# Fitting a helical minibinder to a Sphingobacterium DUF3127 protein

The binder covered a face of the target built from β-strands, neighbouring loops and the start of a short helix, a surface that mixed aromatic rings with lysines and acidic side chains. The target was a DUF3127 domain-containing protein from Sphingobacterium, and the sequence used may represent one domain of it.

Target sequence: MATTTLKGIVKDVLPVETYNDGTGRKQTIVLFIPGYVDQWSGEKKGADEEWGVDIFNDNIEKHSLNNNCIDKKAEVEVYLKGKAYDKKDGSGRAFLIGASLKTIKLLESAGTAFKESATGDDGDLPF

The starting design was a 93-residue minibinder: SNEAVREMRRLAEALRRAEDIGRAADELYLYLRAARLAEEDPEAKDVLNEAEVIISEFQYHIGKGFDEIVEVTRDDTAQSILEAVDEYARLHQ

In silico complex, binder last:
Amino acid sequence: MATTTLKGIVKDVLPVETYNDGTGRKQTIVLFIPGYVDQWSGEKKGADEEWGVDIFNDNIEKHSLNNNCIDKKAEVEVYLKGKAYDKKDGSGRAFLIGASLKTIKLLESAGTAFKESATGDDGDLPF
Amino acid sequence: SNEAVREMRRLAEALRRAEDIGRAADELYLYLRAARLAEEDPEAKDVLNEAEVIISEFQYHIGKGFDEIVEVTRDDTAQSILEAVDEYARLHQ
Repeated sequence: MATTTLKGIVKDVLPVETYNDGTGRKQTIVLFIPGYVDQWSGEKKGADEEWGVDIFNDNIEKHSLNNNCIDKKAEVEVYLKGKAYDKKDGSGRAFLIGASLKTIKLLESAGTAFKESATGDDGDLPF
Repeated sequence: SNEAVREMRRLAEALRRAEDIGRAADELYLYLRAARLAEEDPEAKDVLNEAEVIISEFQYHIGKGFDEIVEVTRDDTAQSILEAVDEYARLHQ
């Protein structure tokens, strides 16, 4: 299965939901990925993005994410799964892309931790 | 084990068929999870975790009653699981 690393800021940690008569559980985190400014042109080169990253079943406890993660910088490795189907209304094809958590590394705070030399070499912005 | 691999393959093929897909998905999840929990090799754990995530998403669609998504993803889900089970078997045999 394809994987990739997303770098952004944890915007939200959604409540755990249940399904399949309570035997299944899903948690979604929202990763905010800011667009960047091209230093050469001075123009913003990308749009801001919000990604839902799903965590299933026992992986929820494995990572144990909570509201204390909100506003932290994160490096998130995700499984990517793409699917396609023909829309029933005949308007064309639909494409589904799902992102599921593989690993996550959290940093202290998006707004402060990387502007001071005492935090080491992670002071670069953007990620 | 060889027995666990055989059962996971049997259940993935049952999932590909339109009969009793909810039960096949639940049993396949339990086999994958048990194998992952028993596994010590990080690479083999990662392969089993991939399969476990795939089947968990499929179970979510069943549990939410997303019948169209279940229908269009059933065969692809089964194939993805078979590929993961084959990779797991390769790592241990």

All structures and binding effects here were predicted rather than measured, and they may be mistaken. Every mutation was made in the binder, and each variant was built from and compared with the working design, the most favoured sequence up to that point.

## The aromatic patch and the target's Asp58

The Y60Q variant was expected to be a much weaker binder than the starting design. The binder's Tyr60, on helix 3, had lain against the target's Glu17, Tyr19, Lys26 and Phe56 and hydrogen-bonded to Glu17. With glutamine, no reliable binding arrangement emerged. An amide can form hydrogen bonds, but it probably could not replace the broad ring surface.

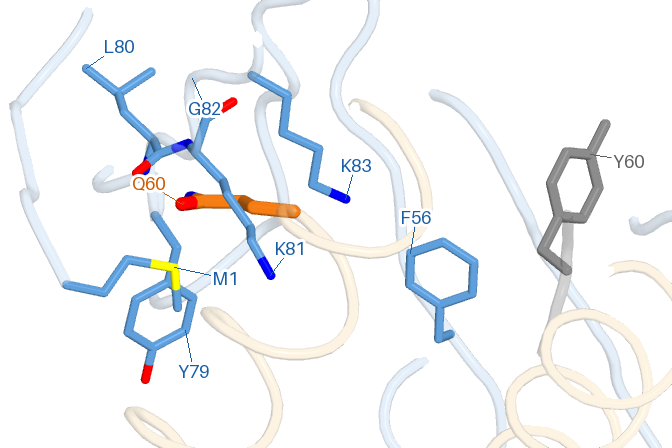
Y60Q overlaid on the earlier pose near target Phe56, Tyr79, Lys81 and Lys83, with the old side chain gray, the new one orange and target residues blue. Dashes in these pictures mark polar contacts in a single prediction; the discussion ignores those that don't recur across predictions.

R33H, on helix 2, was expected to give a weaker binder. Arg33 had formed a salt bridge with the target's Asp58. Histidine still touched and hydrogen-bonded to that residue, but it is shorter and mostly uncharged, so the loss of charge pairing was a plausible cause. The binder's Tyr29 also lost contact with the target's Asn57.

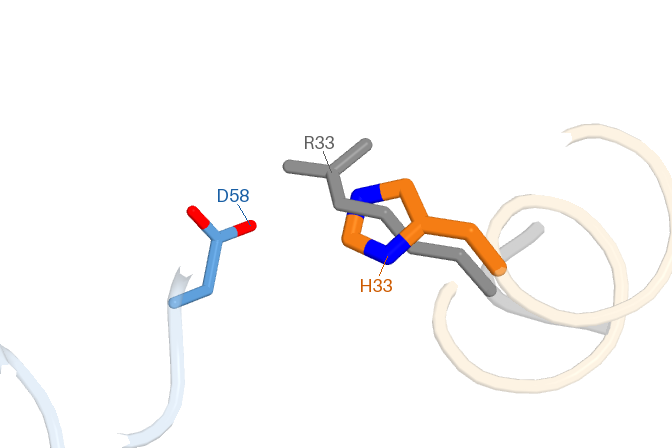
R33H beside the target's Asp58.

## Helix 4 against the target's Tyr85

With V72A, a much stronger binder was expected. Both valine and alanine rested against the target's Tyr85, and the gains appeared elsewhere: the binder's Ile69 reached Tyr85, its His61 met the target's Lys83, and its Tyr60 hydrogen-bonded to the target's Lys26. The smaller side chain may have let helix 4 settle more snugly, and alanine also suits a helix better than valine. This variant became the working design.

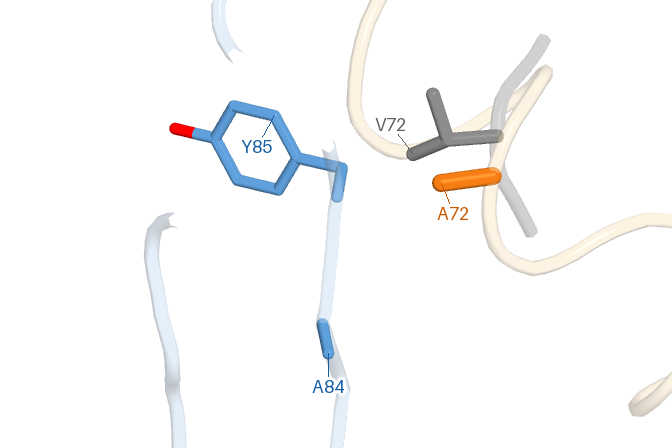
V72A with target residues Ala84 and Tyr85.

Combining R33K with A72M was expected to make a weaker binder. Lysine kept the salt bridge to the target's Asp58, and methionine kept the contact with its Tyr85, so the contacts offered no explanation. Renewed bulk at position 72 or the loss of arginine's broad charged tip could have been responsible.

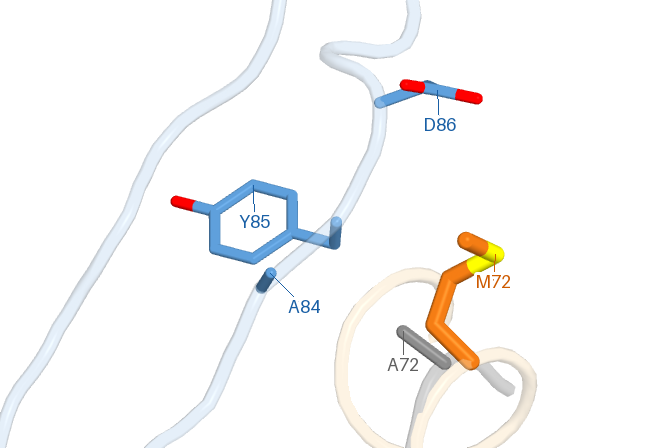
A72M with target residues Ala84, Tyr85 and Asp86.

## Around the target's short helix

The variant carrying R36Y and I69V was expected to be a much weaker binder. In the working design, Arg36 on helix 2 also formed a salt bridge with the target's Asp58, whereas tyrosine only grazed the target's Lys62. On helix 4, valine preserved Ile69's contacts with the target's Tyr85 and Leu96. The backbone hydrogen bond between the binder's Ser56 and the target's Tyr19 disappeared.

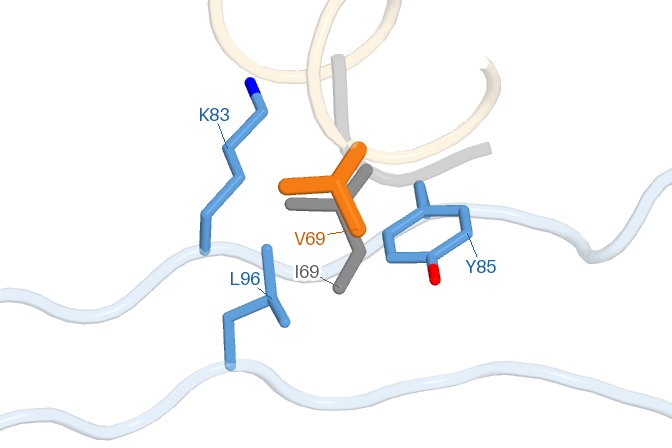
I69V among the target's Lys83, Tyr85 and Leu96.

R36Y alone was also expected to be a much weaker binder. Again the salt bridge gave way to a glancing contact with the target's Lys62, and a new hydrogen bond from the binder's Asn49 to the target's Tyr79 did not compensate. R36Y was therefore sufficient for a large predicted loss, probably because a neutral ring could not pair with Asp58. The effect of I69V remained unknown.

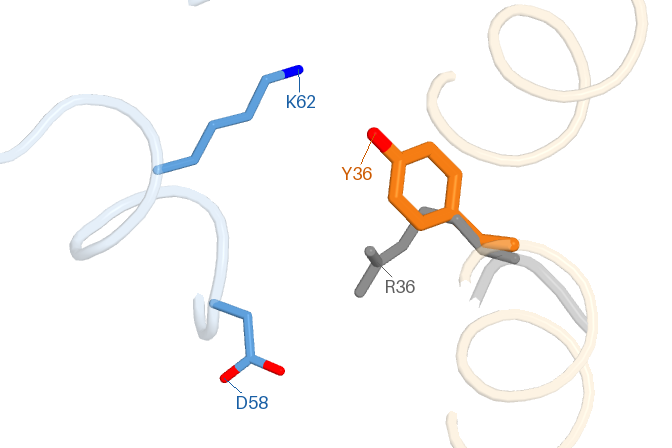
R36Y near the target's Asp58 and Lys62.

Together, N49L and Y60F on helix 3 were expected to produce a much weaker binder. Asn49 had hydrogen-bonded to the target's Asn59, while leucine merely brushed that residue and the target's Tyr79. Phe60 stayed against the target's Glu17, Tyr19 and Lys26, but lacked the hydroxyl that had bonded to Lys26 and no longer met Phe56. Both mutations removed polar groups, so neither could be blamed individually.

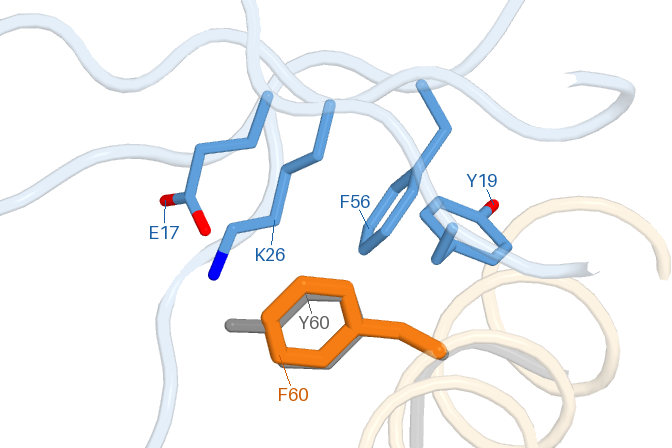
Y60F with the target's Glu17, Tyr19, Lys26 and Phe56.

## The target's N-terminus and strand surface

E50I was expected to leave binding about the same. Glu50, on helix 3, had touched the target's Met1 and Tyr79 and hydrogen-bonded to the Met1 backbone. Isoleucine kept only the Tyr79 contact, and the binder's Val53 lost touch with that ring. These interactions apparently mattered little, or the greasier side chain made up for them.

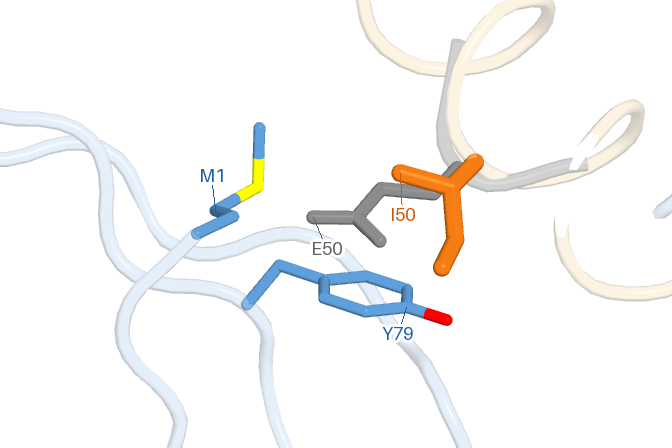
E50I beside the target's Met1 and Tyr79.

For Y60E, the expectation was a much weaker binder, and the complex could not be modelled with confidence. Glutamate removed the ring that had sat among the target's Glu17, Tyr19, Lys26 and Phe56. Repulsion from Glu17 was possible, but neutral glutamine had also fared badly, making the missing ring the simpler explanation.

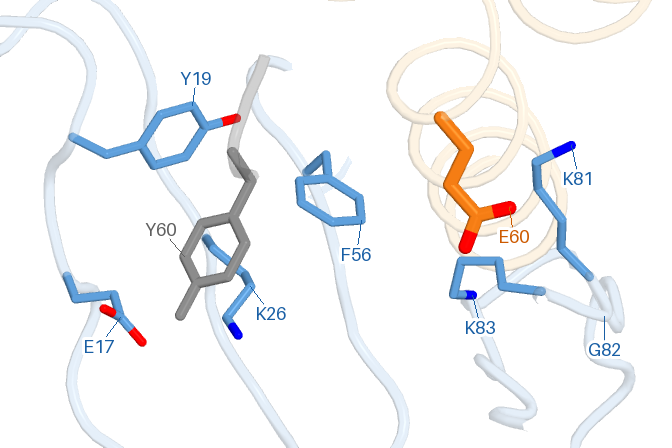
Y60E overlaid on the earlier pose, with target residues including Glu17, Tyr19, Lys26 and Phe56.

A weaker binder was expected from D76Q, on helix 4. Aspartate had formed a salt bridge with the target's Lys81, and glutamine instead hydrogen-bonded to the backbone of its Gly82. The binder's Glu50 also lost its bond to Met1, and His61 left Lys83. This lysine-rich strand seemed to prefer a negative charge here.

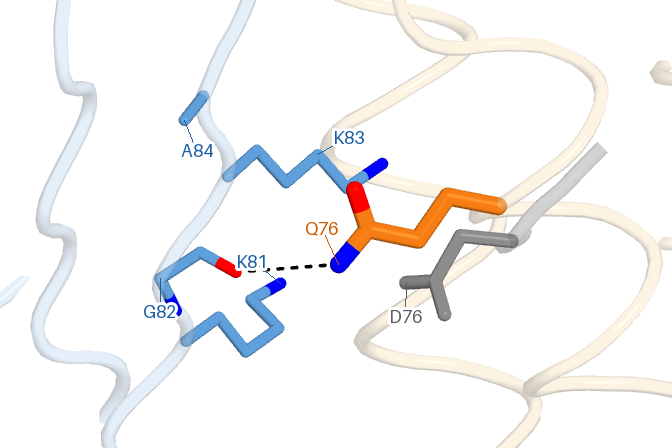
D76Q along the target's Lys81, Gly82, Lys83 and Ala84.

The E68L variant was expected to be a much weaker binder. Glu68, also on helix 4, had lain against the target's Tyr85 and Lys88 and hydrogen-bonded to the Lys88 backbone. With leucine, the binder's placement became uncertain. Leucine's side chain can neither accept that bond nor complement a lysine-bearing loop, which may explain the result.

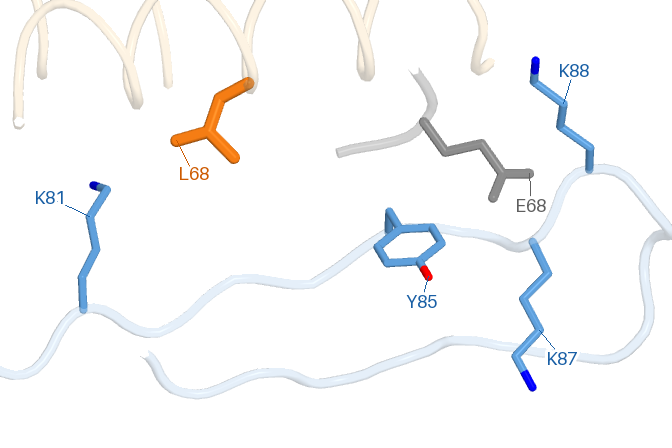
E68L overlaid on the earlier pose near the target's Lys81, Tyr85, Lys87 and Lys88.

With E50Y, little change in binding was expected. Tyrosine covered the target's Met1 and Tyr79 without glutamate's backbone hydrogen bond, while the binder's Ile54 and His61 lost their contacts with Met1 and Lys83, respectively. Position 50 thus appeared to tolerate quite different shapes.

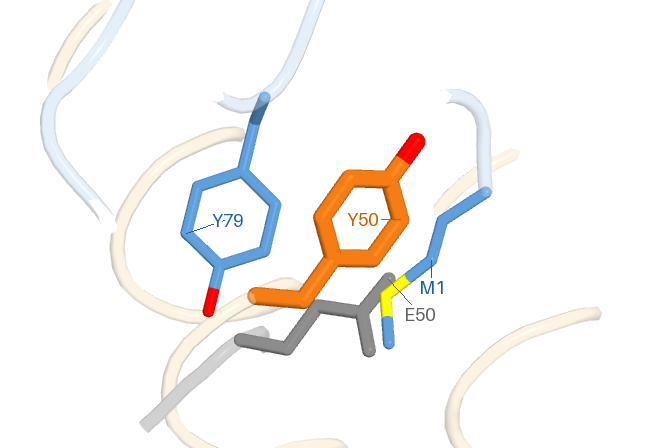
E50Y against the target's Met1 and Tyr79.

## Helices 2 and 3 across the site

Pairing S56Y with Q59L was expected to yield a much weaker binder, with no dependable model of the complex. On helix 3, Ser56 had nestled against the target's Phe56, hydrogen-bonding to its Asn57 and, through the backbone, to its Tyr19. Gln59 had only skimmed the target's Tyr19 and Asn20. Tyrosine may have been too large for serine's space, but leucine could also have contributed.

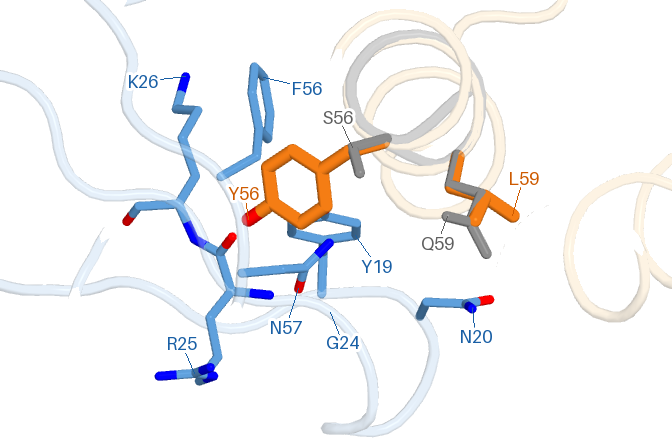
S56Y and Q59L overlaid on the earlier pose near the target's Tyr19, Asn20, Lys26, Phe56 and Asn57.

R33S was expected to be a much weaker binder, and its position on the target was unresolved. Serine lacks both the charge and the reach that had let Arg33 pair with the target's Asp58. That fitted the milder predicted loss with histidine, which could still reach the aspartate.

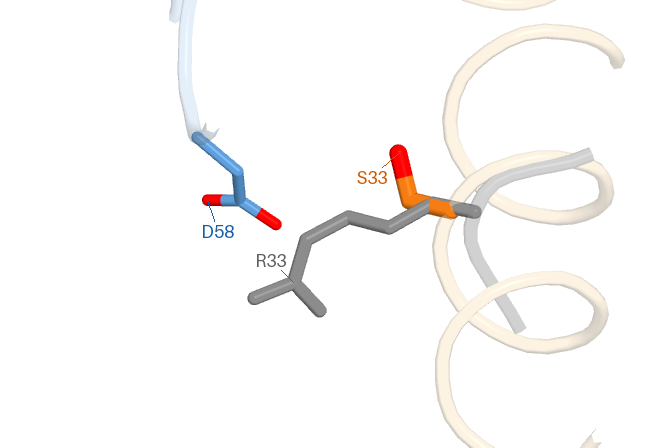
R33S overlaid on the earlier pose beside the target's Asp58.

A variant with R36K and E50R was expected to be a weaker binder. Despite its positive charge, Lys36 did not keep the salt bridge to the target's Asp58 and only lightly met its Asn59. Arg50 touched the target's Met1 and Tyr79 but lost the backbone hydrogen bond. The binder's Asp46 and Asn49 gained hydrogen bonds to Tyr79, while its Glu57 lost a salt bridge to the target's Lys83. Earlier variants made position 36 the likelier cause, though the charge reversal at 50 was never tested alone.

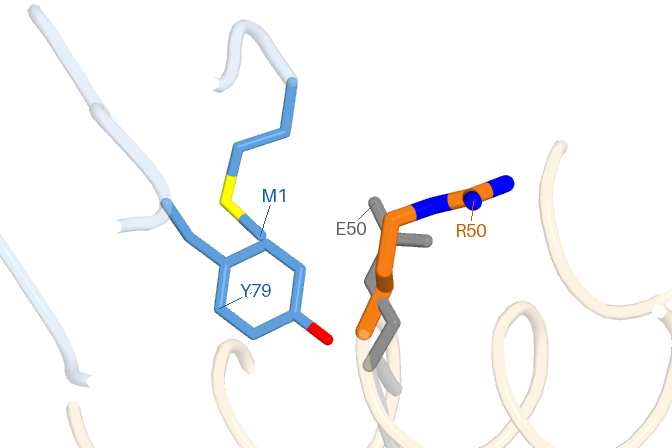
E50R next to the target's Met1 and Tyr79.

From Q59K, a much weaker binder was expected, and no trustworthy arrangement was found. Gln59 had made only marginal contact with the target's Tyr19 and Asn20, so its contacts did not explain so large an effect.

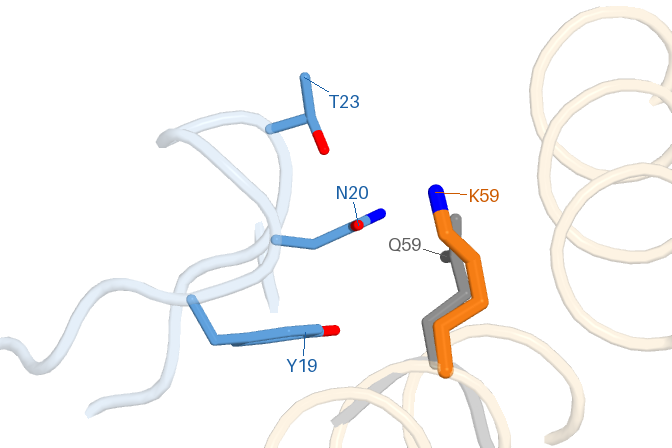
Q59K overlaid on the earlier pose near the target's Tyr19, Asn20 and Thr23.

I54L and E57M together, both on helix 3, were expected to make a stronger binder. Leucine kept isoleucine's contact with the target's Met1. Glu57 had touched the target's Phe56 and formed a salt bridge with its Lys83, but also sat near its similarly charged Asp54. Methionine gave up the bridge, removed that repulsion and lay against Phe56 and Lys81, whose long hydrocarbon stem can suit a nonpolar neighbour. Elsewhere, the binder's Val53, Glu68 and Asp76 gained contacts with the target's Met1, Lys87 and Lys83, respectively, although Ser56 lost its backbone bond to Tyr19. Better nonpolar packing may have helped, but neither mutation was isolated. Both were kept.

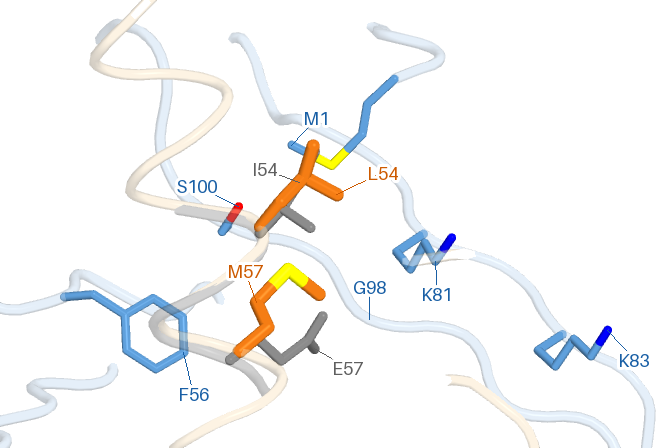
I54L and E57M with target residues including Met1, Phe56, Lys81 and Lys83.

## The whole interface

The best design overall carried I54L, E57M and V72A. Its interface was modelled with confidence, and it was expected to be a much stronger binder than the starting design.

Final sequence: SNEAVREMRRLAEALRRAEDIGRAADELYLYLRAARLAEEDPEAKDVLNEAEVLISMFQYHIGKGFDEIVEATRDDTAQSILEAVDEYARLHQ

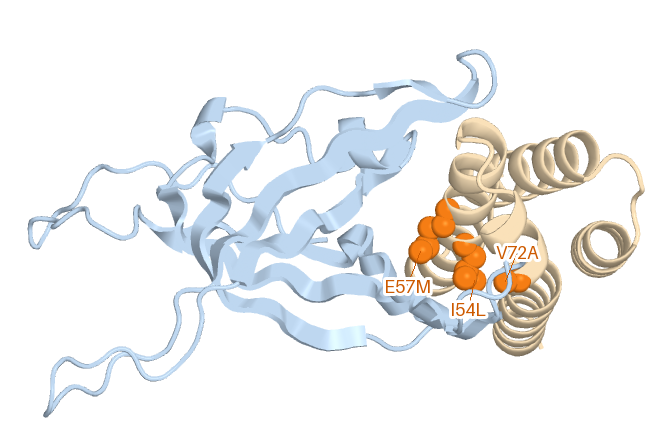
The final complex, with the target pale blue, the binder pale orange and the side chains changed by I54L, E57M and V72A as orange spheres.

## What this target wanted from a binder

The predictions favoured tyrosine at binder position 60, with its ring among the target's Glu17, Tyr19, Lys26 and Phe56, and arginines at 33 and 36 reaching the target's Asp58. On helix 4, they favoured a small residue at 72 against the target's Tyr85, with acidic side chains at 68 and 76 facing its lysine-rich loop and strand.

Leu54 and Met57 were favoured as a pair, while position 50 accepted glutamate, isoleucine or tyrosine. Gln59 was best left alone, and keeping Asn49 and a small Ser56 seemed prudent, although those were changed only in combination.

The changes to avoid, on these predictions, were removing the ring at 60, shortening or neutralising either arginine, removing the charge at 68 or 76, placing lysine at 59, and restoring bulk at 72.